# Editing a minibinder against a glutamine amidotransferase domain-containing protein

The target is a glutamine amidotransferase domain-containing protein from Bdelloidea.

Target sequence: MLTKGSTSIMDNCMGYDFATEITFMPNATDSRLFGKNAPKSVLKYLQEEPVTANFHNYCMRPENFTADLTLSNFYKILSISEDLENKTFISTIESQKYPIFGVQWHPEKNGFEWRPNTTIPHSKNAVTVMQYMANFFTDQGKFISLLFFQ

Starting binder: RPLTFEEIVERILRRAGIDEDDDFRILLIPEDDGGDPVHFYFVAHDDDVYVFVYDPRSGRLRLVFERRN

Co-folded model of the target and the binder:
């Protein structure tokens, strides 16, 4: 049935407990999340350093996203990453119409979650990326503490 | 039966009392720790914060947290 399409487009992916860079799609500079108000340093860190923490066993492949017109009419891809098997997955999306922003990664973990034997990035630049993401959604860090609550 | 993306947004805004022309932002996190395949919608509106959980298998959208100031 068509309603099963969104769940059937997720692939198994080697994305549990690793940090990686993102690759911006050409349209990311026009986006609300990564456009003119995003500091160039944040965009540089995202591209050049492993500042995105990943904890997932399923992910969306770009080709499956593009083939699903319901999904691709509602959301656009902002960034992609490679999983631990070097297969491409979508890391960031943004709704065409609404201020909805989807991430496969966990920006909150960089500054606030320490677990032994994990790859969560805690560098100054990783924390700066986390702070930008938190401030984008709300000021003062209220949104950060909510993310930890989950 | 699964909700469409528009239906999910409409229900979130209605249950939170948010006008679609208001200044709000939603962070979508589709799955956490490889557990149940649910979608988290973290909603920020003014000083208010809401968390909804959507289950695409059942089409059920649940408000699981709110903080109003």
């Amino acid at each position: 049935m068509l309603t099963k399409g969104s769940t059937s487009i997720m692939d198994n992916c080697m994305g549990y407990d690793f940090a990686t860079e993102i690759t911006f799609m050409p349209n990311a500079t026009d986006s609300r999340l990564f456009g003119k108000n995003a500091p160039k340093s944040v965009l540089k860190y995202l591209q050049e350093e492993p500042v995105t923490a990943n904890f997932h066993n399923y992910c969306m492949r770009p080709e499956n996203f593009t083939a699903d017109l319901t999904l691709s009419n509602f959301y656009k891809i902002l960034s992609i990453s490679e999983d631990l098997e070097n297969k491409t997955f979508i890391s960031t999306i943004e709704s065409q119409k609404y201020p909805i922003f989807g991430v496969q990664w966990h920006p909150e973990k960089n500054g606030f979650e320490w677990r032994p034997n994990t790859t969560i990035p805690h560098s100054k630049n990783a924390v700066t990326v986390m702070q930008y993401m938190a401030n984008f959604f709300t000021d003062q860090g209220k949104f950060i503490s909510l993310l930890f609550f989950q | 039966r699964p909700l469409t993306f528009e239906e999910i947004v409409e229900r979130i805004l209605r249950r939170a009392g948010i006008d679609e022309d208001d200044d709000f932002r939603i962070l979508l996190i589709p799955e956490d720790d490889g557990g149940d395949p649910v979608h988290f919608y973290f909603v920020a509106h003014d000083d208010d914060v809401y968390v909804f959980v959507y289950d695409p298998r059942s089409g059920r959208l649940r408000l699981v947290f709110e903080r109003r100031n």

All structures and binding outcomes here are computed predictions, not measurements.

## Step 1: L28→R

The L28→R variant's predicted affinity falls far below that of the starting design, our first reference. Binder L28, in strand 1, lies against target G102 and forms backbone hydrogen bonds with target F101 and V103. Arginine keeps no stable contact, and the binder docks differently. A long, charged side chain probably cannot fit where these strands pair, and the edit is dropped.

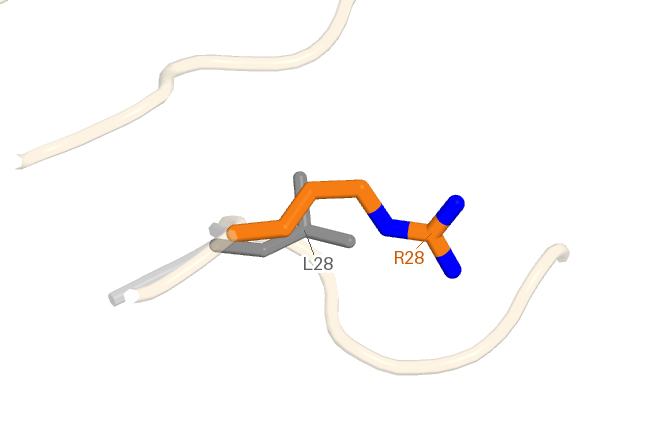
L28→R with the old binder overlaid on the new pose, old side chain gray and new orange; target residues, blue elsewhere, are too distant to draw. Each close-up shows one of several predicted models, with close polar atoms joined by dashes; some don't hold up in repeat predictions, and the text doesn't count them.

## Step 2: P2→H

For P2→H, computed binding is essentially unaltered. The loop proline rests on target T3, whereas histidine only grazes target K4 and G5. Binder F42 and V49 also lose contact with target L146, at no evident cost. The reference stays.

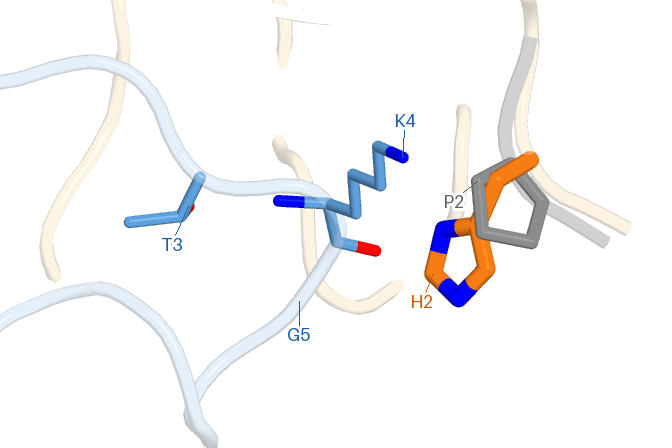
P2→H beside target T3, K4 and G5.

## Step 3: F5→P

Versus the reference, the F5→P variant is predicted to be the stronger binder. In helix 1, phenylalanine touches target T70, L71, F74 and Y75; proline keeps only the aromatic pair. Binder T4 now reaches target T70, binder V9 meets target F74, and binder E6 trades its hydrogen bond to target Y98 for a salt bridge with target K97. Proline is often tolerated at a helix's start, and its compactness may let its neighbours settle closer. This becomes the reference.

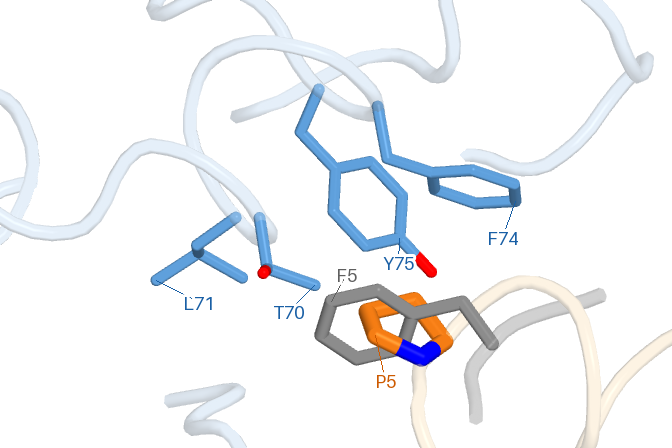
F5→P with target T70, L71, F74 and Y75.

## Step 4: F24→I + D33→N + D47→H

Once F24→I + D33→N + D47→H is made, the binder is expected to grip more loosely. All three sit in loops. Isoleucine still touches target P99, but N33 loses aspartate's hydrogen bond to target Y16, and H47 loses the salt bridge to target K142. The missing ring or either polar contact could be responsible. None of the edits is kept.

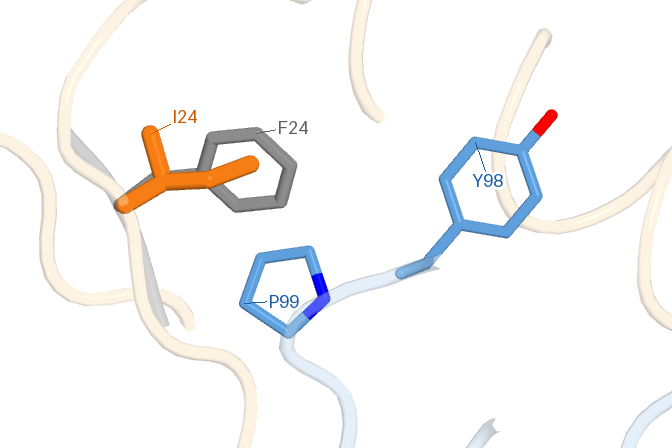
F24→I near target Y98 and P99.

## Step 5: L3→N + E20→K + L28→K

Predicted affinity drops sharply with L3→N + E20→K + L28→K, and the binder can no longer be placed reliably. In the reference, loop residue L3 skims target K4 and G5, while loop residue E20 pairs with target K97, which a lysine might repel. Charge at strand position 28 echoes step 1, although this step cannot apportion blame. The reference stands.

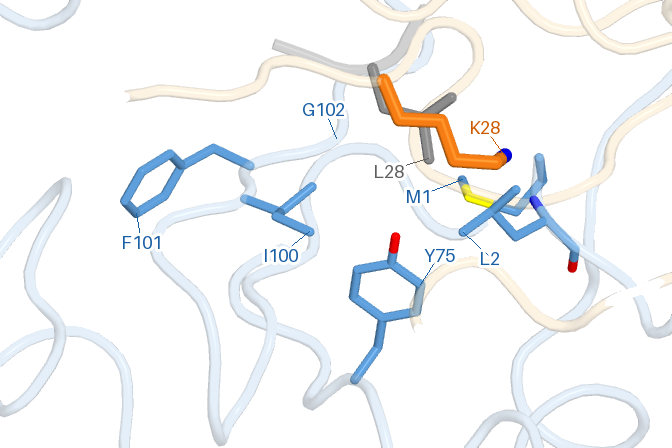
L28→K overlaid on the earlier pose, with target L2, Y75, I100, F101 and G102.

## Step 6: L3→Y + I29→V + P37→V

Modelled binding is about the same for L3→Y + I29→V + P37→V. Binder Y3 remains peripheral, and the shorter V29 draws away from target V103. Loop position 37 keeps target Y58 and exchanges target T7 for L2 and M10. Binder E20 gains a hydrogen bond to the target, while binder D32 and D33 lose theirs to target Y58 and Y16. Gains may offset losses; nothing is carried forward.

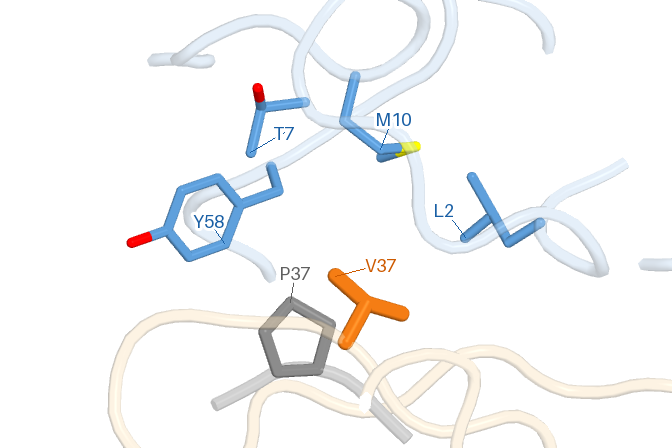
P37→V among target L2, T7, M10 and Y58.

## Step 7: Y50→V

The Y50→V variant is predicted to bind as well as the reference. In strand 3, tyrosine only brushes target L146, and valine makes no lasting contact, so there is probably little to lose. Tyrosine stays.

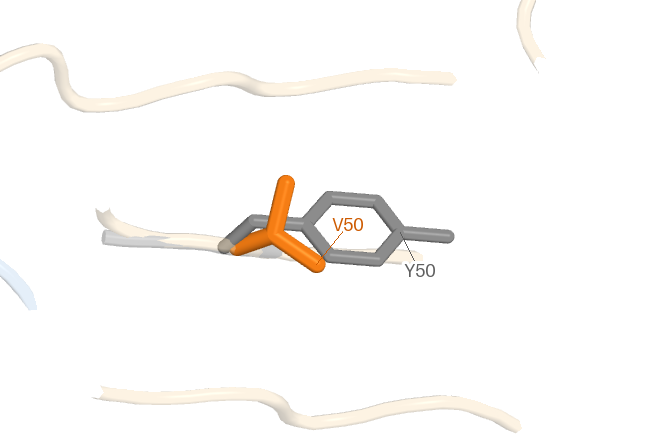
Y50→V, with no target residue near enough to draw.

## Step 8: I29→M + P30→I + F65→Y

With I29→M + P30→I + F65→Y in place, the binder is expected to grip more tightly. In strand 1, the flexible methionine keeps target V103 and extends to H106, while position 30 moves from target Q104 to the hydrophobic M10. In strand 4, position 65 shifts from target F149 to L146. Better nonpolar packing is a plausible explanation, but no single edit can be credited. All three enter the reference.

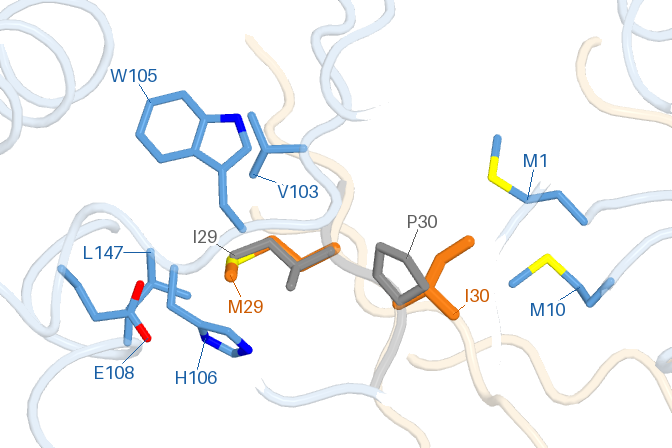
I29→M + P30→I with target M10, V103, W105 and H106.

## Step 9: P5→E + I26→Y + D32→Y

The P5→E + I26→Y + D32→Y variant's predicted affinity decreases greatly, and no trustworthy complex emerges. Glutamate brings charge to a position facing target F74 and Y75. Tyrosine adds bulk where binder I26 pairs with target P99 and F101, and also where binder loop residue D32 hydrogen-bonds to the backbone of target N57 and Y58. Any of these could disrupt docking, and all are discarded.

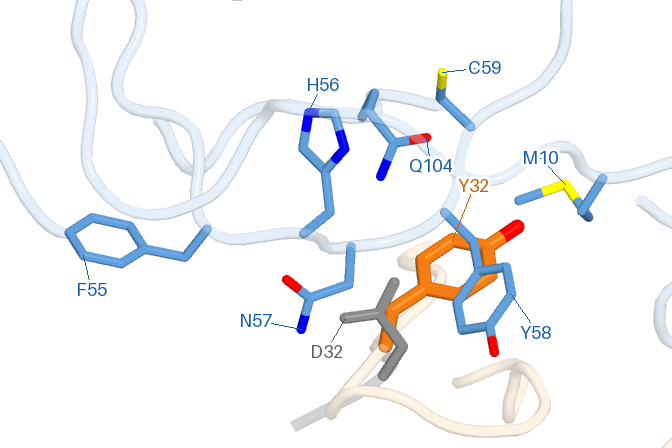
D32→Y overlaid on the earlier pose, with target F55, H56, N57 and Y58.

## Step 10: E31→Q + D33→E + H39→F

Computed binding holds steady for E31→Q + D33→E + H39→F. Binder position 31 remains marginal, the longer E33 leans on target Y16, and strand 2 position 39 finds no regular partner with either side chain. These look like changes at the rim, and the reference is retained.

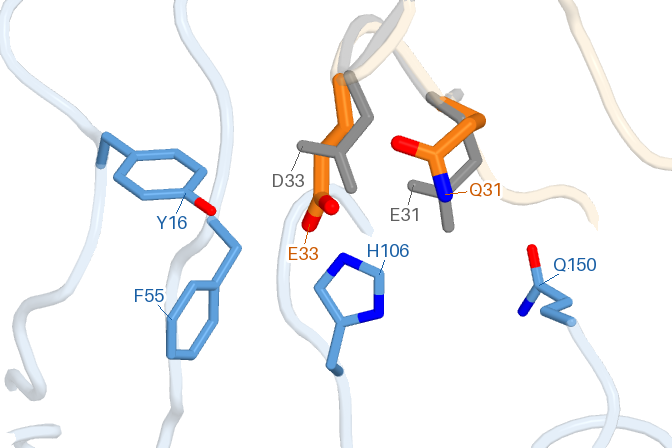
D33→E + E31→Q with target Y16, F55, H106 and Q150.

## Step 11: F24→Y

Against the reference, F24→Y is modelled as an equally good binder. Both rings rest on target P99, so the added hydroxyl seems to matter little, even though binder E6 regains its hydrogen bond to target Y98. The reference does not change.

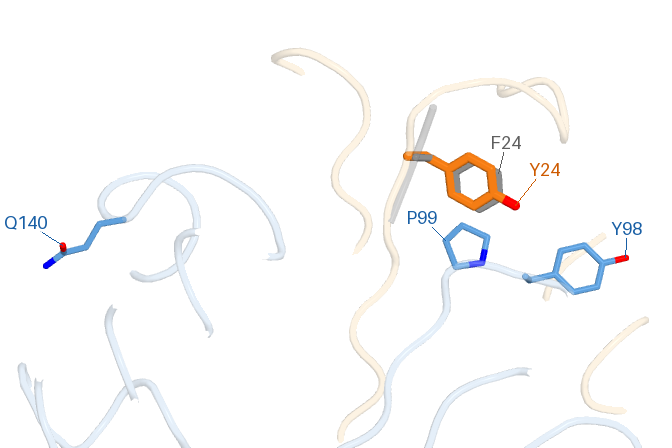
F24→Y beside target Y98, P99 and Q140.

## Step 12: V9→N + L27→Q + L28→R

After V9→N + L27→Q + L28→R, the predicted grip is far looser, with no dependable placement. In the reference, helix residue V9 nestles among target F74, Y98 and I100, and binder L27 meets target F137 and F143. Polar amides probably suit these largely nonpolar patches poorly, but L28→R alone is very damaging in step 1, so their share is unknown. The edits are dropped.

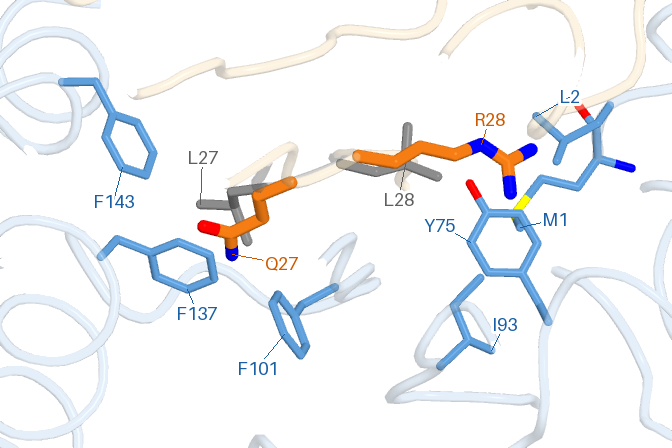
L28→R + L27→Q overlaid on the earlier pose, with target Y75, F101, F137 and F143.

## Step 13: L13→M + E20→F + R67→K

Predicted affinity is maintained with L13→M + E20→F + R67→K. In helix 1, methionine engages target Y98 more fully than leucine. Binder F20 gives up the salt bridge but lies against target K97 and Y98, and strand 4 position 67 loses only faint contacts. New hydrogen bonds from binder E6 and E10 to target Y98 may compensate. The reference stays.

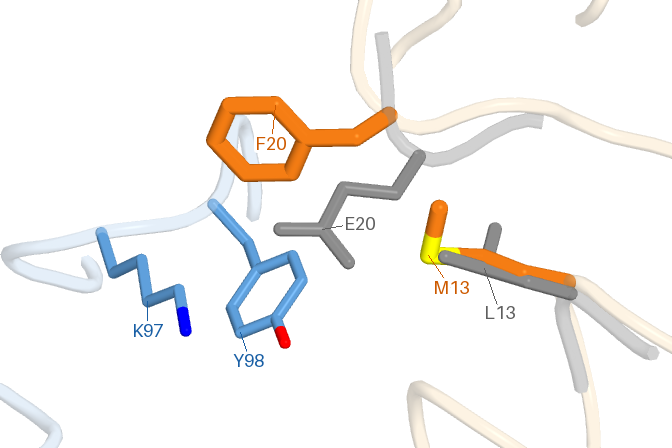
E20→F + L13→M with target K97 and Y98.

## Step 14: F24→Y + F42→Y + A44→F

Tighter binding is computed for F24→Y + F42→Y + A44→F. Binder Y24 keeps target P99. In strand 2, position 42 moves from target F143 and L147 to L146, while position 44 leaves target Q140 to cover F137, T138 and L146. Since F24→Y alone is neutral, the strand 2 pair is the likelier source, perhaps because a ring fills hydrophobic space that alanine cannot. All three join the reference.

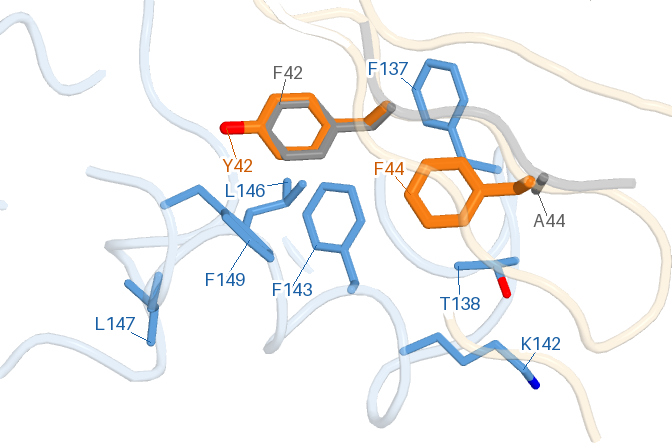
F42→Y + A44→F with target F137, T138, F143, L146 and L147.

## Step 15: R25→L

The R25→L variant is predicted to match the reference. In strand 1, leucine touches target F101, F136 and F137 just as arginine does, but lacks the hydrogen bond to the target F136 backbone. Binder E20's salt bridge also disappears. Arginine may serve mainly through its nonpolar stem, and it remains in the reference.

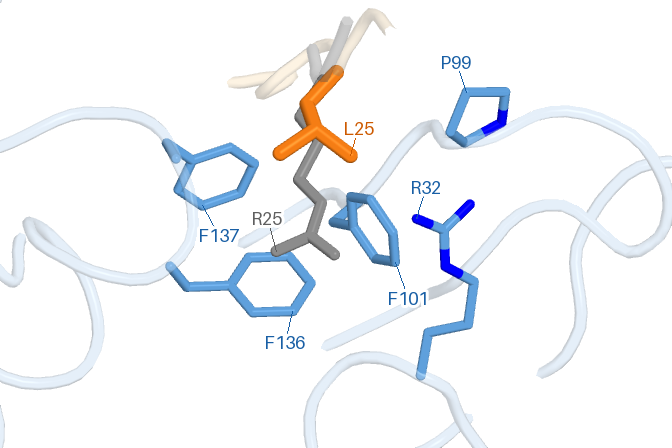
R25→L against target F101, F136 and F137.

## Step 16: I26→T + Y42→F + D47→N

With I26→T + Y42→F + D47→N, the binder is expected to hold on about as tightly. Threonine, branched like isoleucine, preserves the strand pairing and the contact with target I100. Binder F42 keeps target L146 and adds F149, while binder N47 loses the salt bridge to target K142. That bridge appears dispensable in this combination. No edit is adopted.

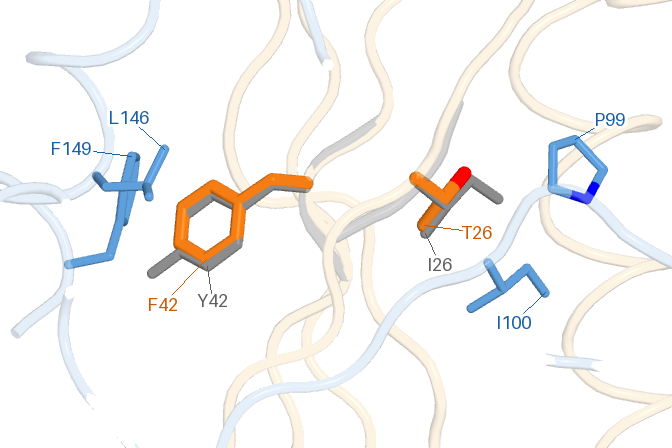
I26→T + Y42→F with target P99, I100, L146 and F149.

## Step 17: Y24→R

The Y24→R variant's predicted affinity decreases. Tyrosine sits against target P99, which arginine scarcely reaches, and new contacts elsewhere with target Y98 and L146 do not make up the difference. Aromatic faces stack well on proline, so the lost ring is the likely cause. Tyrosine is retained.

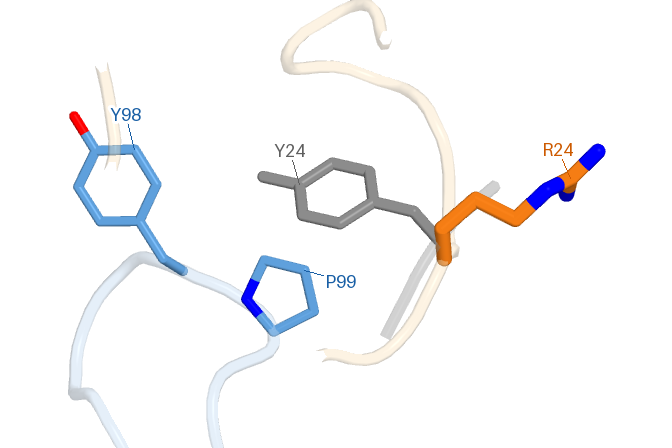
Y24→R near target Y98 and P99.

## Step 18: L27→N

Weaker binding is computed for L27→N. Leucine projects from strand 1 toward target F137 and F143; asparagine keeps target F137 but exchanges F143 for L147. Burying an amide among nonpolar side chains probably costs hydrogen bonds to water without replacing them. Leucine stays.

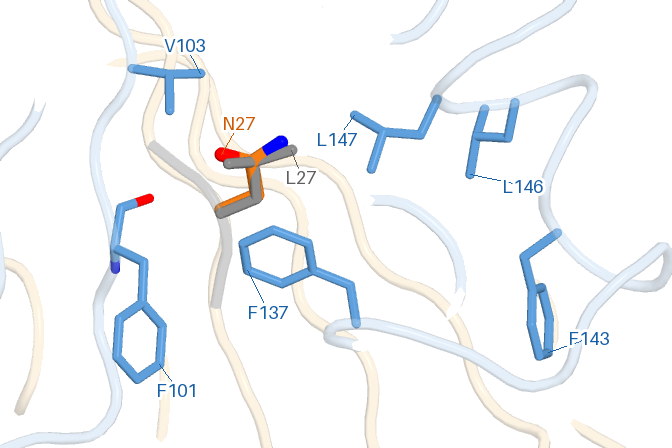
L27→N among target F137, F143, L146 and L147.

## Step 19: R25→H + M29→N + E31→L

Versus the reference, R25→H + M29→N + E31→L is predicted to bind equally well. Along strand 1, H25 still touches target F136 and F137, and L31 meets target Q150. Binder N29 replaces methionine's packing with hydrogen bonds to the backbone of target V103 and W105. Unlike the amide in step 18, this one finds polar partners, which may explain why it is tolerated. The reference is unchanged.

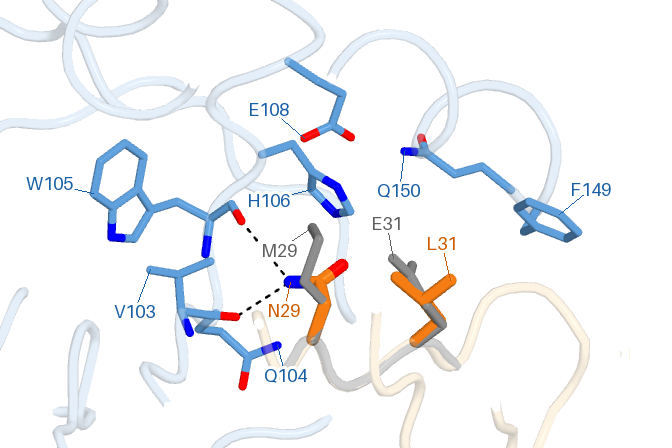
M29→N + E31→L with target V103, W105, H106 and Q150.

## The final design

The best design is the reference from step 14, carrying F5→P + F24→Y + I29→M + P30→I + F42→Y + A44→F + F65→Y. It is predicted to bind far better than the start, with a confidently modelled interface.

Final binder: RPLTPEEIVERILRRAGIDEDDDYRILLMIEDDGGDPVHFYYVFHDDDVYVFVYDPRSGRLRLVYERRN

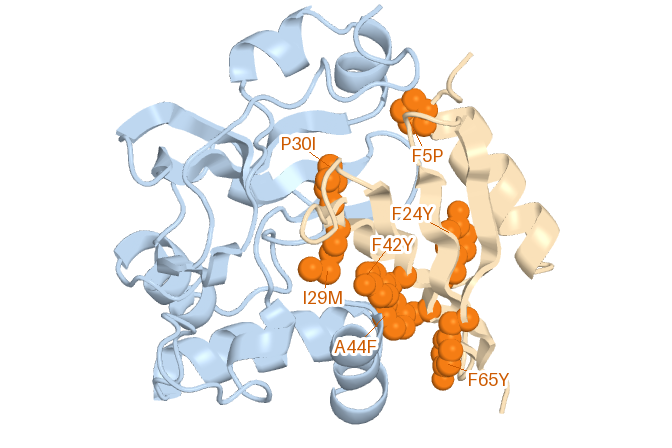
The final complex, with the target pale blue, the binder pale orange and side chains that differ from the start as orange spheres.

## What this target wants

The predictions favor a binder whose strand 1 pairs with target P99, F101 and V103 through the backbone of positions 26 and 28. Isoleucine or threonine serves at 26. Leucine is best kept at 28, where every variant carrying a positive charge fares far worse.

Around that strand, they favor an aromatic ring at binder position 24 against target P99, and a hydrophobic residue at 27 against target F137 and F143; avoid arginine at the former and asparagine at the latter. Compact proline is preferred to phenylalanine at binder position 5, facing target F74 and Y75. Binder M29, I30 and Y65 help as a group, as do Y24, Y42 and F44, the last two lying against target L146.

Binder position 25 accepts varied side chains that still reach target F136 and F137, and position 29 can be polar when it finds backbone partners. Binder positions 2 and 50, and the salt bridges from 20 and 47, appear to matter less to predicted binding than the paired strand and its nonpolar surroundings.